# Stepwise Substitution in a Minibinder against a Lactobacillales Protein-Tyrosine-Phosphatase

The target is a protein-tyrosine-phosphatase from Lactobacillales, and the binder is a minibinder of 72 residues.

Target sequence: MTKVLFVCLGNICRSPMAEAIYKAEIAKRNLDWQIDSAATSSWEVGHSAHPGTKKRLRQADLSSEGLISRQITEADFAKFDWIIGMDQSNVETLQALAPADTTAKIRSYLSVVPGKETAEVPDPYYTGDFEETYQLLQEGIPFWLEVISSEK

Starting binder sequence: QNYTEEELAERYRKHKEEFLEQQRKNGKSPEKLEIISKNIFDGTAREPLMKLFPHLSKEEFEEKAKKFIEEN

Structure prediction before any mutation:
Amino acid sequence: MTKVLFVCLGNICRSPMAEAIYKAEIAKRNLDWQIDSAATSSWEVGHSAHPGTKKRLRQADLSSEGLISRQITEADFAKFDWIIGMDQSNVETLQALAPADTTAKIRSYLSVVPGKETAEVPDPYYTGDFEETYQLLQEGIPFWLEVISSEK
Amino acid sequence: QNYTEEELAERYRKHKEEFLEQQRKNGKSPEKLEIISKNIFDGTAREPLMKLFPHLSKEEFEEKAKKFIEEN
Repeated sequence: MTKVLFVCLGNICRSPMAEAIYKAEIAKRNLDWQIDSAATSSWEVGHSAHPGTKKRLRQADLSSEGLISRQITEADFAKFDWIIGMDQSNVETLQALAPADTTAKIRSYLSVVPGKETAEVPDPYYTGDFEETYQLLQEGIPFWLEVISSEK
Repeated sequence: QNYTEEELAERYRKHKEEFLEQQRKNGKSPEKLEIISKNIFDGTAREPLMKLFPHLSKEEFEEKAKKFIEEN
């Protein structure tokens, strides 16, 4: 069973949106994956997803039930095969937090997208643009499905 | 939440000190602590500051946030 963790700063905008999107994708494709999300910061712990994330998910007929912010733990680095940050700050932080014996693959979300390998998923909390976030997450789906499936 | 800026600063400092101390006890090097501090806590401060100062221009907000982060 492949285990994938999406990470952003607060776990209320980007990473919960990714979690909801990928849960639906793996269900549609009958894939045996575990999808979760977490924050690097504990500031929003216990809060539900941002209203903008909830709205965009609802527009896509995707559930936002159970999307509750939590902070990443050292146990997560042992549990997950893939830990995917939304921007370079997330990836740098994850690399710094990771225990020395971590085997999880830590990557940026757009790193697998041809022509966007160094691009970032902007934080819609600051941009106000949840549609841009949604579209970038959608664009990564076929590439992440291929990358993750080929590693097994 | 209806925080004053002073209340926000106190909560931010406490949260930052507690987390960084835990990471230091977990054996993180000074270089890793610097990365963690900058990337987590600079970002953590900006969201609640935007809620306190919703009428600032982008330039005014960046100056406010930079000053807040430097002072705390």

No laboratory measurements enter this account; the structures and the effects on binding are all computational predictions.

## 1. F19S

The first step replaces F19, on the binder's first helix, with serine. In the parent sequence, here the starting design, the F19 ring lies against Q71 and L97 of the target.

The variant is inferior by the score, and the parent sequence stays as it was. S19 makes no steady contact with the target. A small polar side chain probably cannot replace the nonpolar surface that phenylalanine offers to L97.

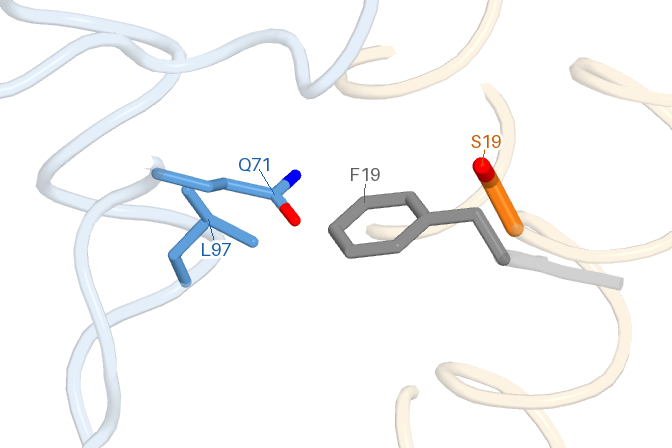
Close-up of F19S with target residues Q71 and L97; the old side chain is gray, the new one orange and the target's residues blue. Here and below, any dashes link polar atoms that lie close in one sampled model; the text follows the consensus of the predictions, so the two can differ.

## 2. K28R

K28 sits in the loop between the binder's first two helices. It forms a salt bridge with the target's E74, hydrogen-bonds to the backbone of L97 and rests against the L97 side chain. The replacement is arginine, which keeps the positive charge.

Predicted affinity decreases, and K28 is retained. R28 still pairs with E74 and hydrogen-bonds to the backbone of the target's A96 and L97, but it no longer packs against L97. Elsewhere, the backbone of binder residue E47 loses a hydrogen bond to the target's Y126. Charge alone therefore seems not to be enough here, and the lost packing may account for part of the decline.

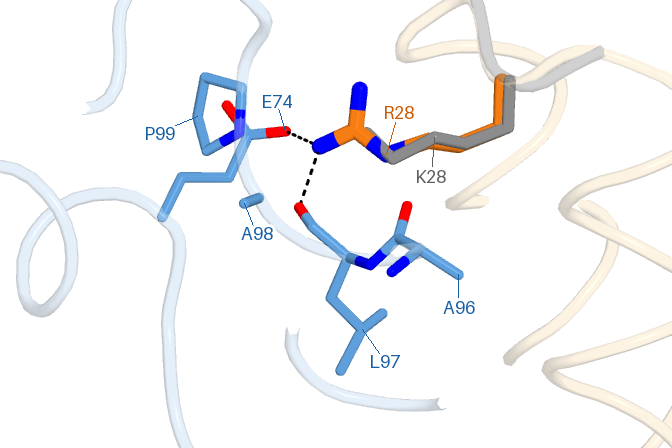
Close-up of K28R with target residues E74, A96, L97, A98 and P99.

## 3. I35A

I35, on the binder's second helix, packs against E92 and A96 of the target. This step shortens it to alanine.

The replacement is predicted to be severely damaging and is not kept. The model does not place A35 with confidence, so its contacts cannot be read. Alanine has much less nonpolar surface than isoleucine, and the loss of that surface is the likeliest cause.

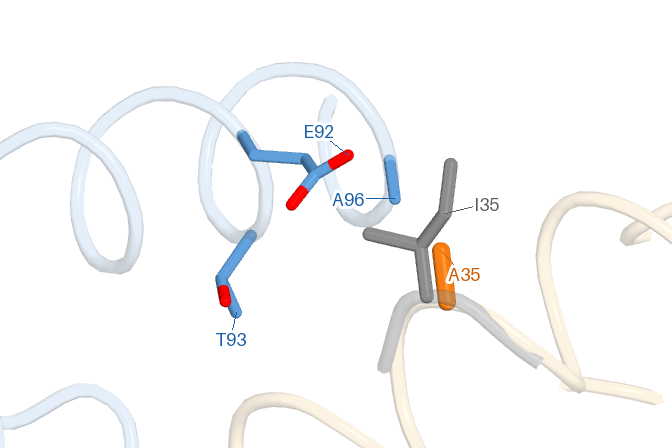
Close-up of I35A with target residues E92, T93 and A96.

## 4. K28F

The loop position is tried again, now with phenylalanine in place of K28. The lysine's contacts are unchanged: the salt bridge with the target's E74, the hydrogen bond to the backbone of L97 and the packing on L97.

By the score, F28 is far inferior to the parent sequence, which goes forward unaltered. No reliable placement of the new ring is available. An uncharged aromatic side chain cannot pair with the acidic E74, which probably contributes to the large loss.

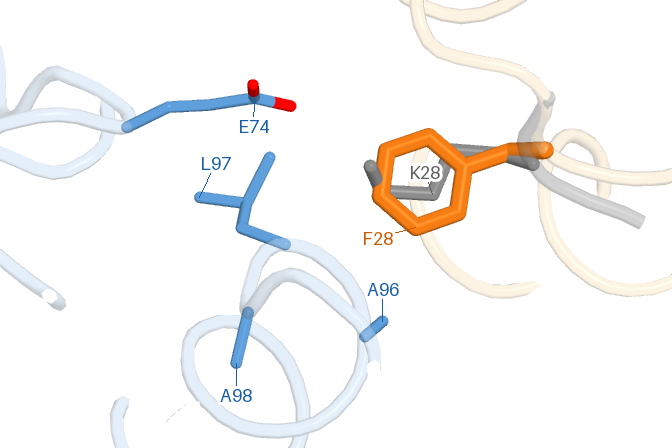
Close-up of K28F, laid onto the earlier design's pose, with target residues E74, A96, L97 and A98.

## 5. F19D and N39M

Two replacements are made together. F19, on the first helix, contacts the target's Q71 and L97 and becomes aspartate. N39, on the second helix, hydrogen-bonds to the target's E92 and T93 and becomes methionine.

The modelled interaction becomes much weaker, and neither change is carried forward. The model is not confident about either new side chain. The pair puts a charge where a ring met L97 and removes a polar group that met polar partners. Both exchanges look unfavorable, but this step cannot divide the loss between them.

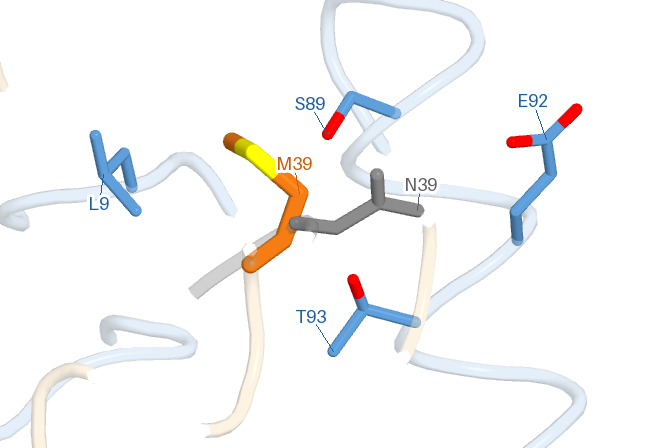
Close-up of N39M with target residues L9, S89, E92 and T93.

## 6. H15Q

H15, on the first helix, hydrogen-bonds to the target's S42 and packs against W43. Glutamine replaces it.

This variant is superior by the score, and Q15 becomes part of the parent sequence. Q15 keeps both of the contacts that histidine made. The visible difference lies nearby, where binder residue R11 gains a hydrogen bond to the backbone of the target's W43. That added bond may explain the gain, since the contacts at position 15 itself do not.

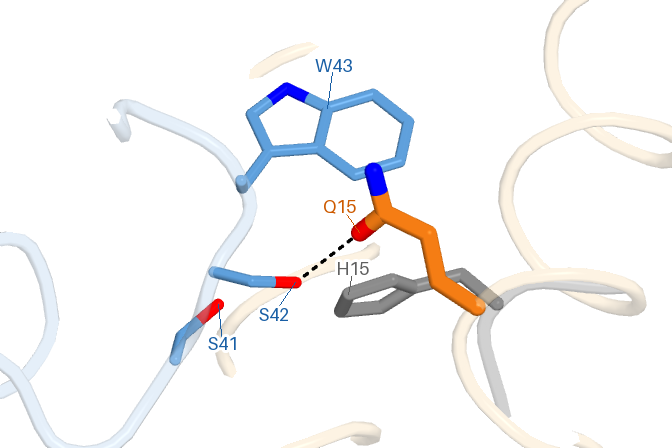
Close-up of H15Q with target residues S41, S42 and W43.

## 7. Q15E

The next step stays at position 15 and exchanges the new glutamine for glutamate, which is similar in size but negatively charged. Q15 touches S42 and W43 of the target.

The replacement is predicted to be tolerated, with an outcome about level with the parent sequence, and Q15 is kept. E15 makes the same hydrogen bond to S42 and the same packing on W43. The added charge appears to matter little, perhaps because both side chains can serve a polar serine.

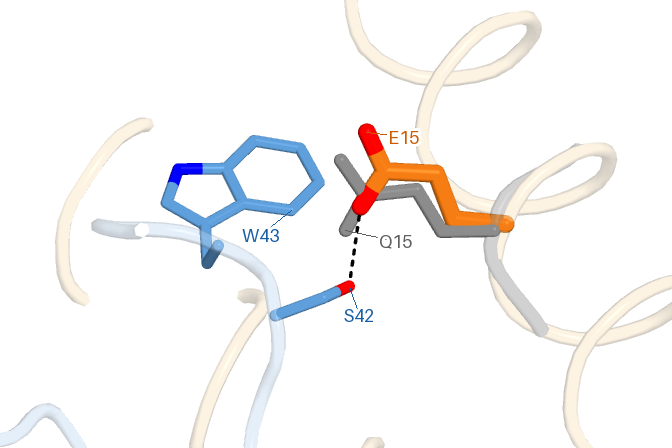
Close-up of Q15E with target residues S42 and W43.

## 8. K28Q and G43E

Here the loop lysine K28 becomes glutamine while G43, on the second helix, becomes glutamate. K28 holds its salt bridge with the target's E74 and its contacts with L97. G43 has only slight contact with the target's L9 and Y126.

Predicted affinity decreases, and both original residues remain. Q28 keeps only a hydrogen bond to the backbone of the target's A96, while E43 now packs on L9. Losing the positive charge opposite E74 is a plausible cause, though the share due to G43E is unknown.

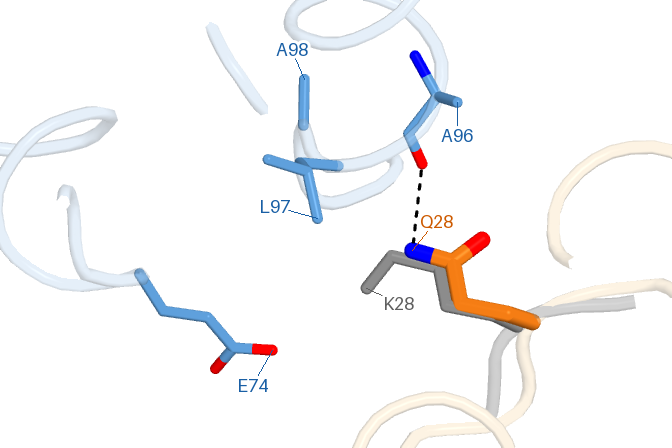
Close-up of K28Q with target residues E74, A96, L97 and A98.

## 9. E47R

E47, on the second helix, packs against the target's Y125 but also lies near E44, which carries the same negative charge. Arginine reverses the charge at this position.

The modelled interaction gets stronger, and R47 joins Q15 in the parent sequence. R47 forms salt bridges with the target's E44 and D123 and packs on both Y125 and Y126. Q15 loses its hydrogen bond to S42, evidently without cancelling the benefit. Replacing a repulsion with attraction is the likely reason.

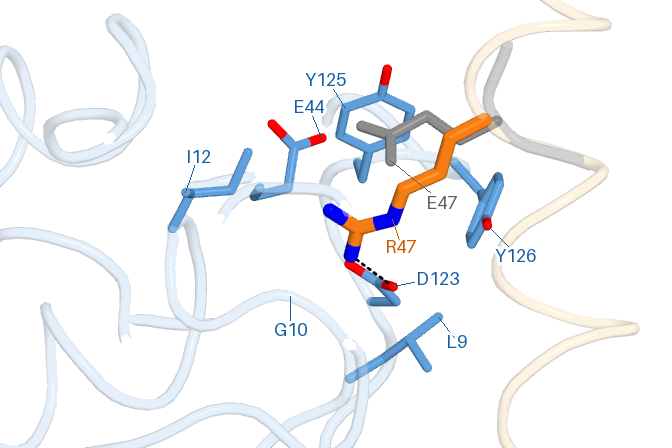
Close-up of E47R with target residues L9, G10, I12, E44, D123, Y125 and Y126.

## 10. K32E

K32 lies on the second helix and packs against the target's A96. Glutamate takes its place, again reversing the charge.

The score barely separates the variant from the parent sequence, so K32 stays. E32 also packs on A96. Nearby, binder residue K28 gives up its salt bridge with the target's E74 and gains hydrogen bonds to the backbone of A96 and A98. These changes may offset one another, and alanine itself offers no charge for either side chain to answer.

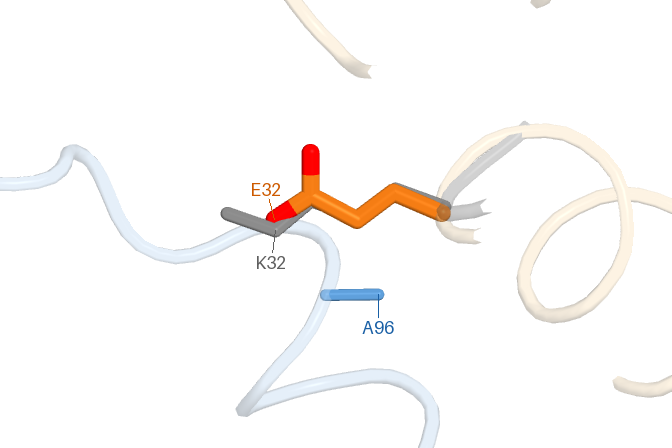
Close-up of K32E with target residue A96.

## 11. Q23M and K28R

Q23, on the first helix, packs on the target's L97, next to K28 with its salt bridge to E74 and its contacts with L97. This step changes Q23 to methionine and K28 to arginine.

The double variant is inferior by the score, and the parent sequence is unchanged. M23 still packs on L97. R28 retains the salt bridge and hydrogen-bonds to the backbone of A96 and L97, but again loses its packing on L97. Elsewhere, R47 gains a hydrogen bond to the target's Y126, while N39 loses one to the backbone of S89 and R46 loses its packing on Y126. K28R also lowered the ranking alone, so it may be responsible here; the effect of Q23M cannot be isolated.

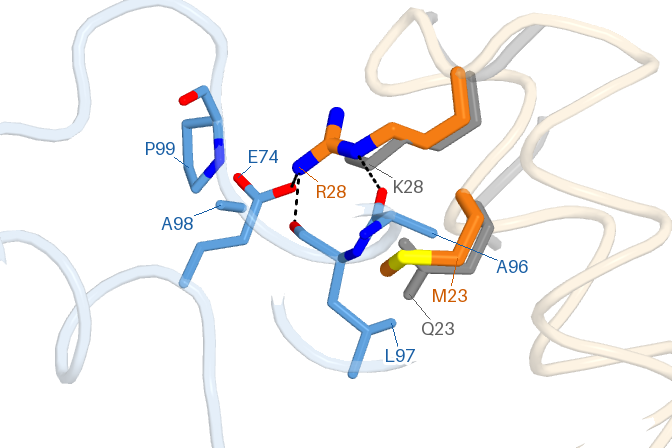
Close-up of K28R and Q23M with target residues E74, A96, L97, A98 and P99.

## 12. N39Q and G43D

N39 now hydrogen-bonds to the target's E92 and T93 and to the backbone of S89, and it packs on S89. The backbone of G43 hydrogen-bonds to Y126. Glutamine replaces N39, and aspartate replaces G43.

Together the replacements are predicted to be damaging, and neither is retained. Q39 hydrogen-bonds to S89 and E92 but not to T93. D43 packs on L9 and keeps the backbone bond to Y126. Q15 regains its hydrogen bond to S42, yet I35 loses contact with E92, R46 with Y126, and R47 its salt bridge with E44. The longer amide may suit this polar patch less well, but the pair leaves that unproven.

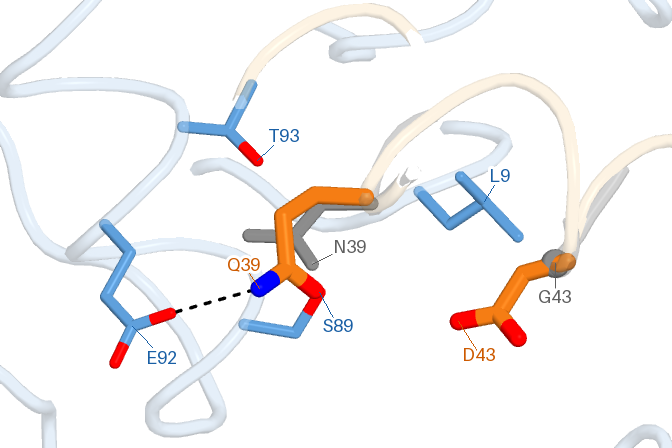
Close-up of N39Q and G43D with target residues L9, S89, E92 and T93.

## 13. M50E

M50, on the second helix, packs against the target's Y126. The replacement is glutamate.

By the score the variant falls below the parent sequence, and M50 remains. E50 still packs on Y126, so the listed contacts do not account for the drop. A charged side chain is probably a poorer neighbor for an aromatic ring than nonpolar methionine.

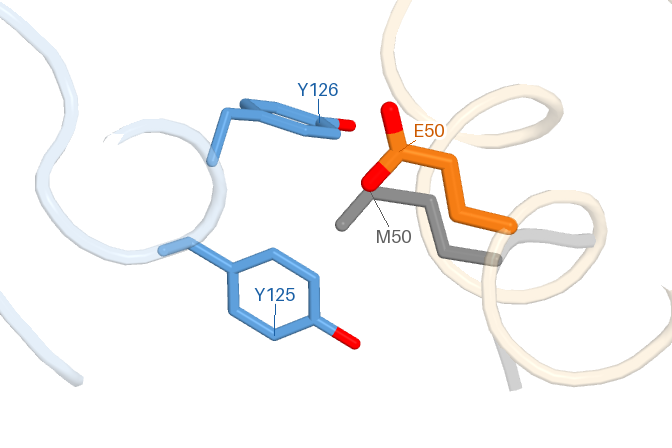
Close-up of M50E with target residues Y125 and Y126.

## 14. K28V and R47N

Two charged residues are replaced together: K28 by valine and R47 by asparagine. K28 pairs with the target's E74 and contacts L97. R47 pairs with E44 and D123 and packs on Y125 and Y126.

Predicted affinity decreases sharply, and both residues are kept. V28 makes only slight contact with A96. N47 packs on Y125 and hydrogen-bonds to Y126, but has no salt bridge. The joint loss of two positive charges facing acidic residues is the likely reason, although the two effects cannot be separated.

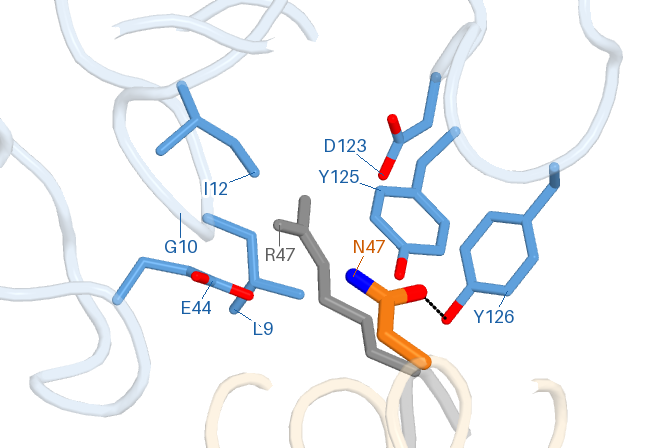
Close-up of R47N with target residues L9, G10, I12, E44, D123, Y125 and Y126.

## 15. I40L

I40, on the second helix, packs on the target's T40, S41 and T93. Leucine has the same number of atoms and a similar nonpolar character, but it branches at a different point.

The replacement is predicted to be highly damaging, and I40 stays. L40 keeps T40 and S41 but loses T93. The disturbance spreads: R11 loses its hydrogen bond to the backbone of W43, F19 its contact with Q71, and N39 its hydrogen bond to the backbone of S89. Because size and polarity hardly change, side-chain shape is the probable cause.

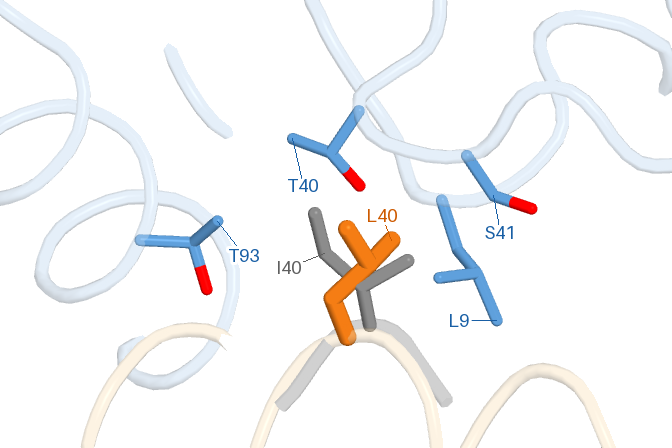
Close-up of I40L with target residues L9, T40, S41 and T93.

## 16. G43K and P48E

Both positions lie on the second helix. G43, whose backbone hydrogen-bonds to the target's Y126, becomes lysine; P48, which packs on W43, becomes glutamate.

The pair is predicted to be advantageous, and K43 and E48 enter the parent sequence beside Q15 and R47. K43 packs on S89. E48 hydrogen-bonds to W43 and still packs on it, despite lying near the like-charged E44. Y12 gains packing on W43, N39 a hydrogen bond to S89, and R47 packing on L9. In exchange, the G43 backbone bond is lost, as are hydrogen bonds from N26 to E74, N39 to T93 and T44 to S41. Added contact around W43 may outweigh these losses, but neither replacement can be credited alone.

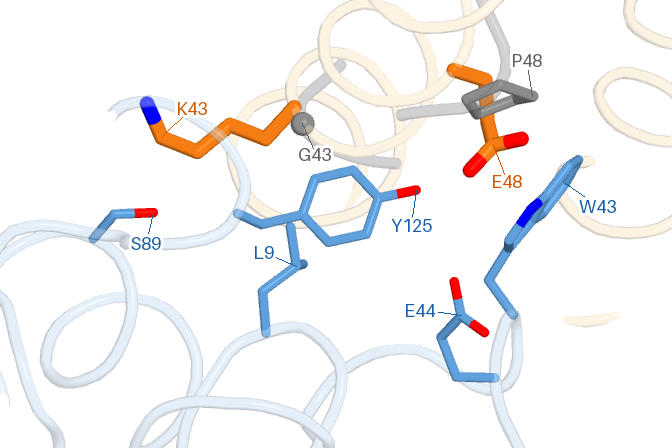
Close-up of P48E and G43K with target residues L9, W43, E44, S89 and Y125.

## 17. R47L

R47 now packs on the target's L9 and Y125 and forms a salt bridge with D123. Leucine removes the charge but leaves a sizeable nonpolar side chain.

The outcome is essentially neutral, and R47 is retained. L47 packs on Y125 and Y126, without the salt bridge or the contact with L9. Nonpolar contact with the two tyrosines perhaps makes up for the missing charge pair.

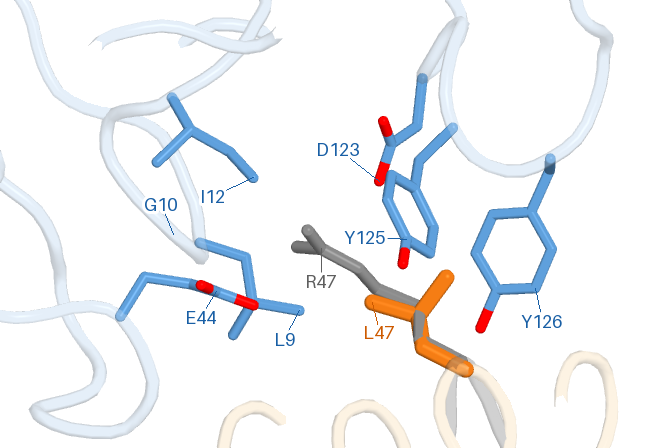
Close-up of R47L with target residues L9, G10, I12, E44, D123, Y125 and Y126.

## 18. T44F

T44, on the second helix, packs on the target's W43. Phenylalanine offers a larger, aromatic surface to the same residue.

The variant is inferior by the score, so T44 stays. F44 also packs on W43, and N39 gains a hydrogen bond to T93, while R47 loses its contact with L9. The contacts give no clear explanation; the added bulk may simply fit poorly.

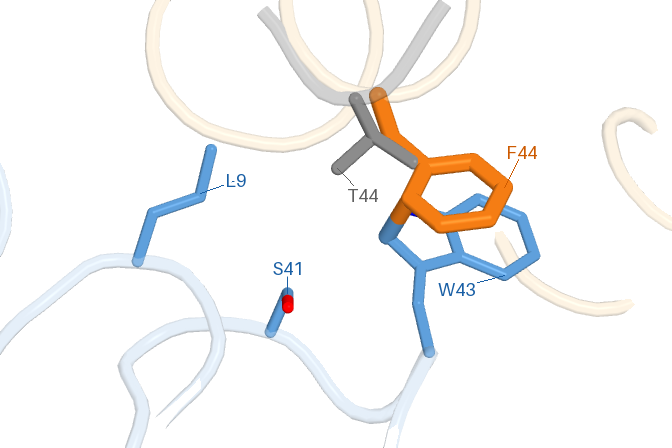
Close-up of T44F with target residues L9, S41 and W43.

## The resulting sequence

The best design overall is the parent sequence established by G43K and P48E. It carries four replacements relative to the start, H15Q, E47R, G43K and P48E, and is far superior to the starting design by the score.

Final binder sequence: QNYTEEELAERYRKQKEEFLEQQRKNGKSPEKLEIISKNIFDKTARRELMKLFPHLSKEEFEEKAKKFIEEN

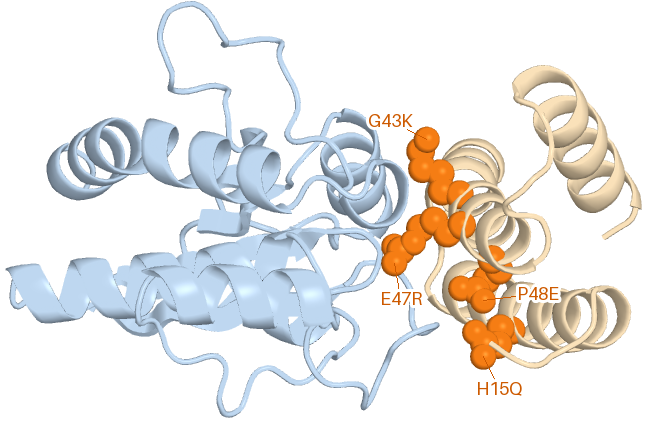
The whole final complex, with the target pale blue, the binder pale orange and the side chains that differ from the start shown as orange spheres.

## What this target wants from a binder

The predictions favor a nonpolar core on the binder flanked by well-placed charges. F19 should stay large and nonpolar against L97: serine lowers the ranking, and aspartate appears in a pair that fails badly. I35 needs more bulk than alanine supplies, and I40 needs its particular branched shape, since even leucine is costly. At position 50, methionine is preferred to glutamate beside Y126.

K28 is the most consistently demanding position. Arginine and phenylalanine are each unfavorable alone, and glutamine and valine occur in unfavorable pairs. Lysine combines a charge for E74 with contact to L97, and the predictions favor leaving it in place.

Position 47 is more permissive. Arginine improves on glutamate near the acidic E44 and D123, and leucine does about as well as arginine by packing on the tyrosines. A negative charge is the feature to avoid there; asparagine was tried only alongside a change at K28, so its own effect is open.

Around W43, glutamine or glutamate suits position 15, and threonine is preferred to phenylalanine at position 44. Lysine at 43 and glutamate at 48 are favorable as a pair, with their separate contributions unresolved. Acidic residues at 43 appear only in unfavorable pairs, which is a reason for caution rather than a rule. Asparagine at 39 suits the polar patch of S89, E92 and T93, though its alternatives were also tested only in pairs. Position 32 accepts either charge against A96, so it offers little to gain from the changes tried.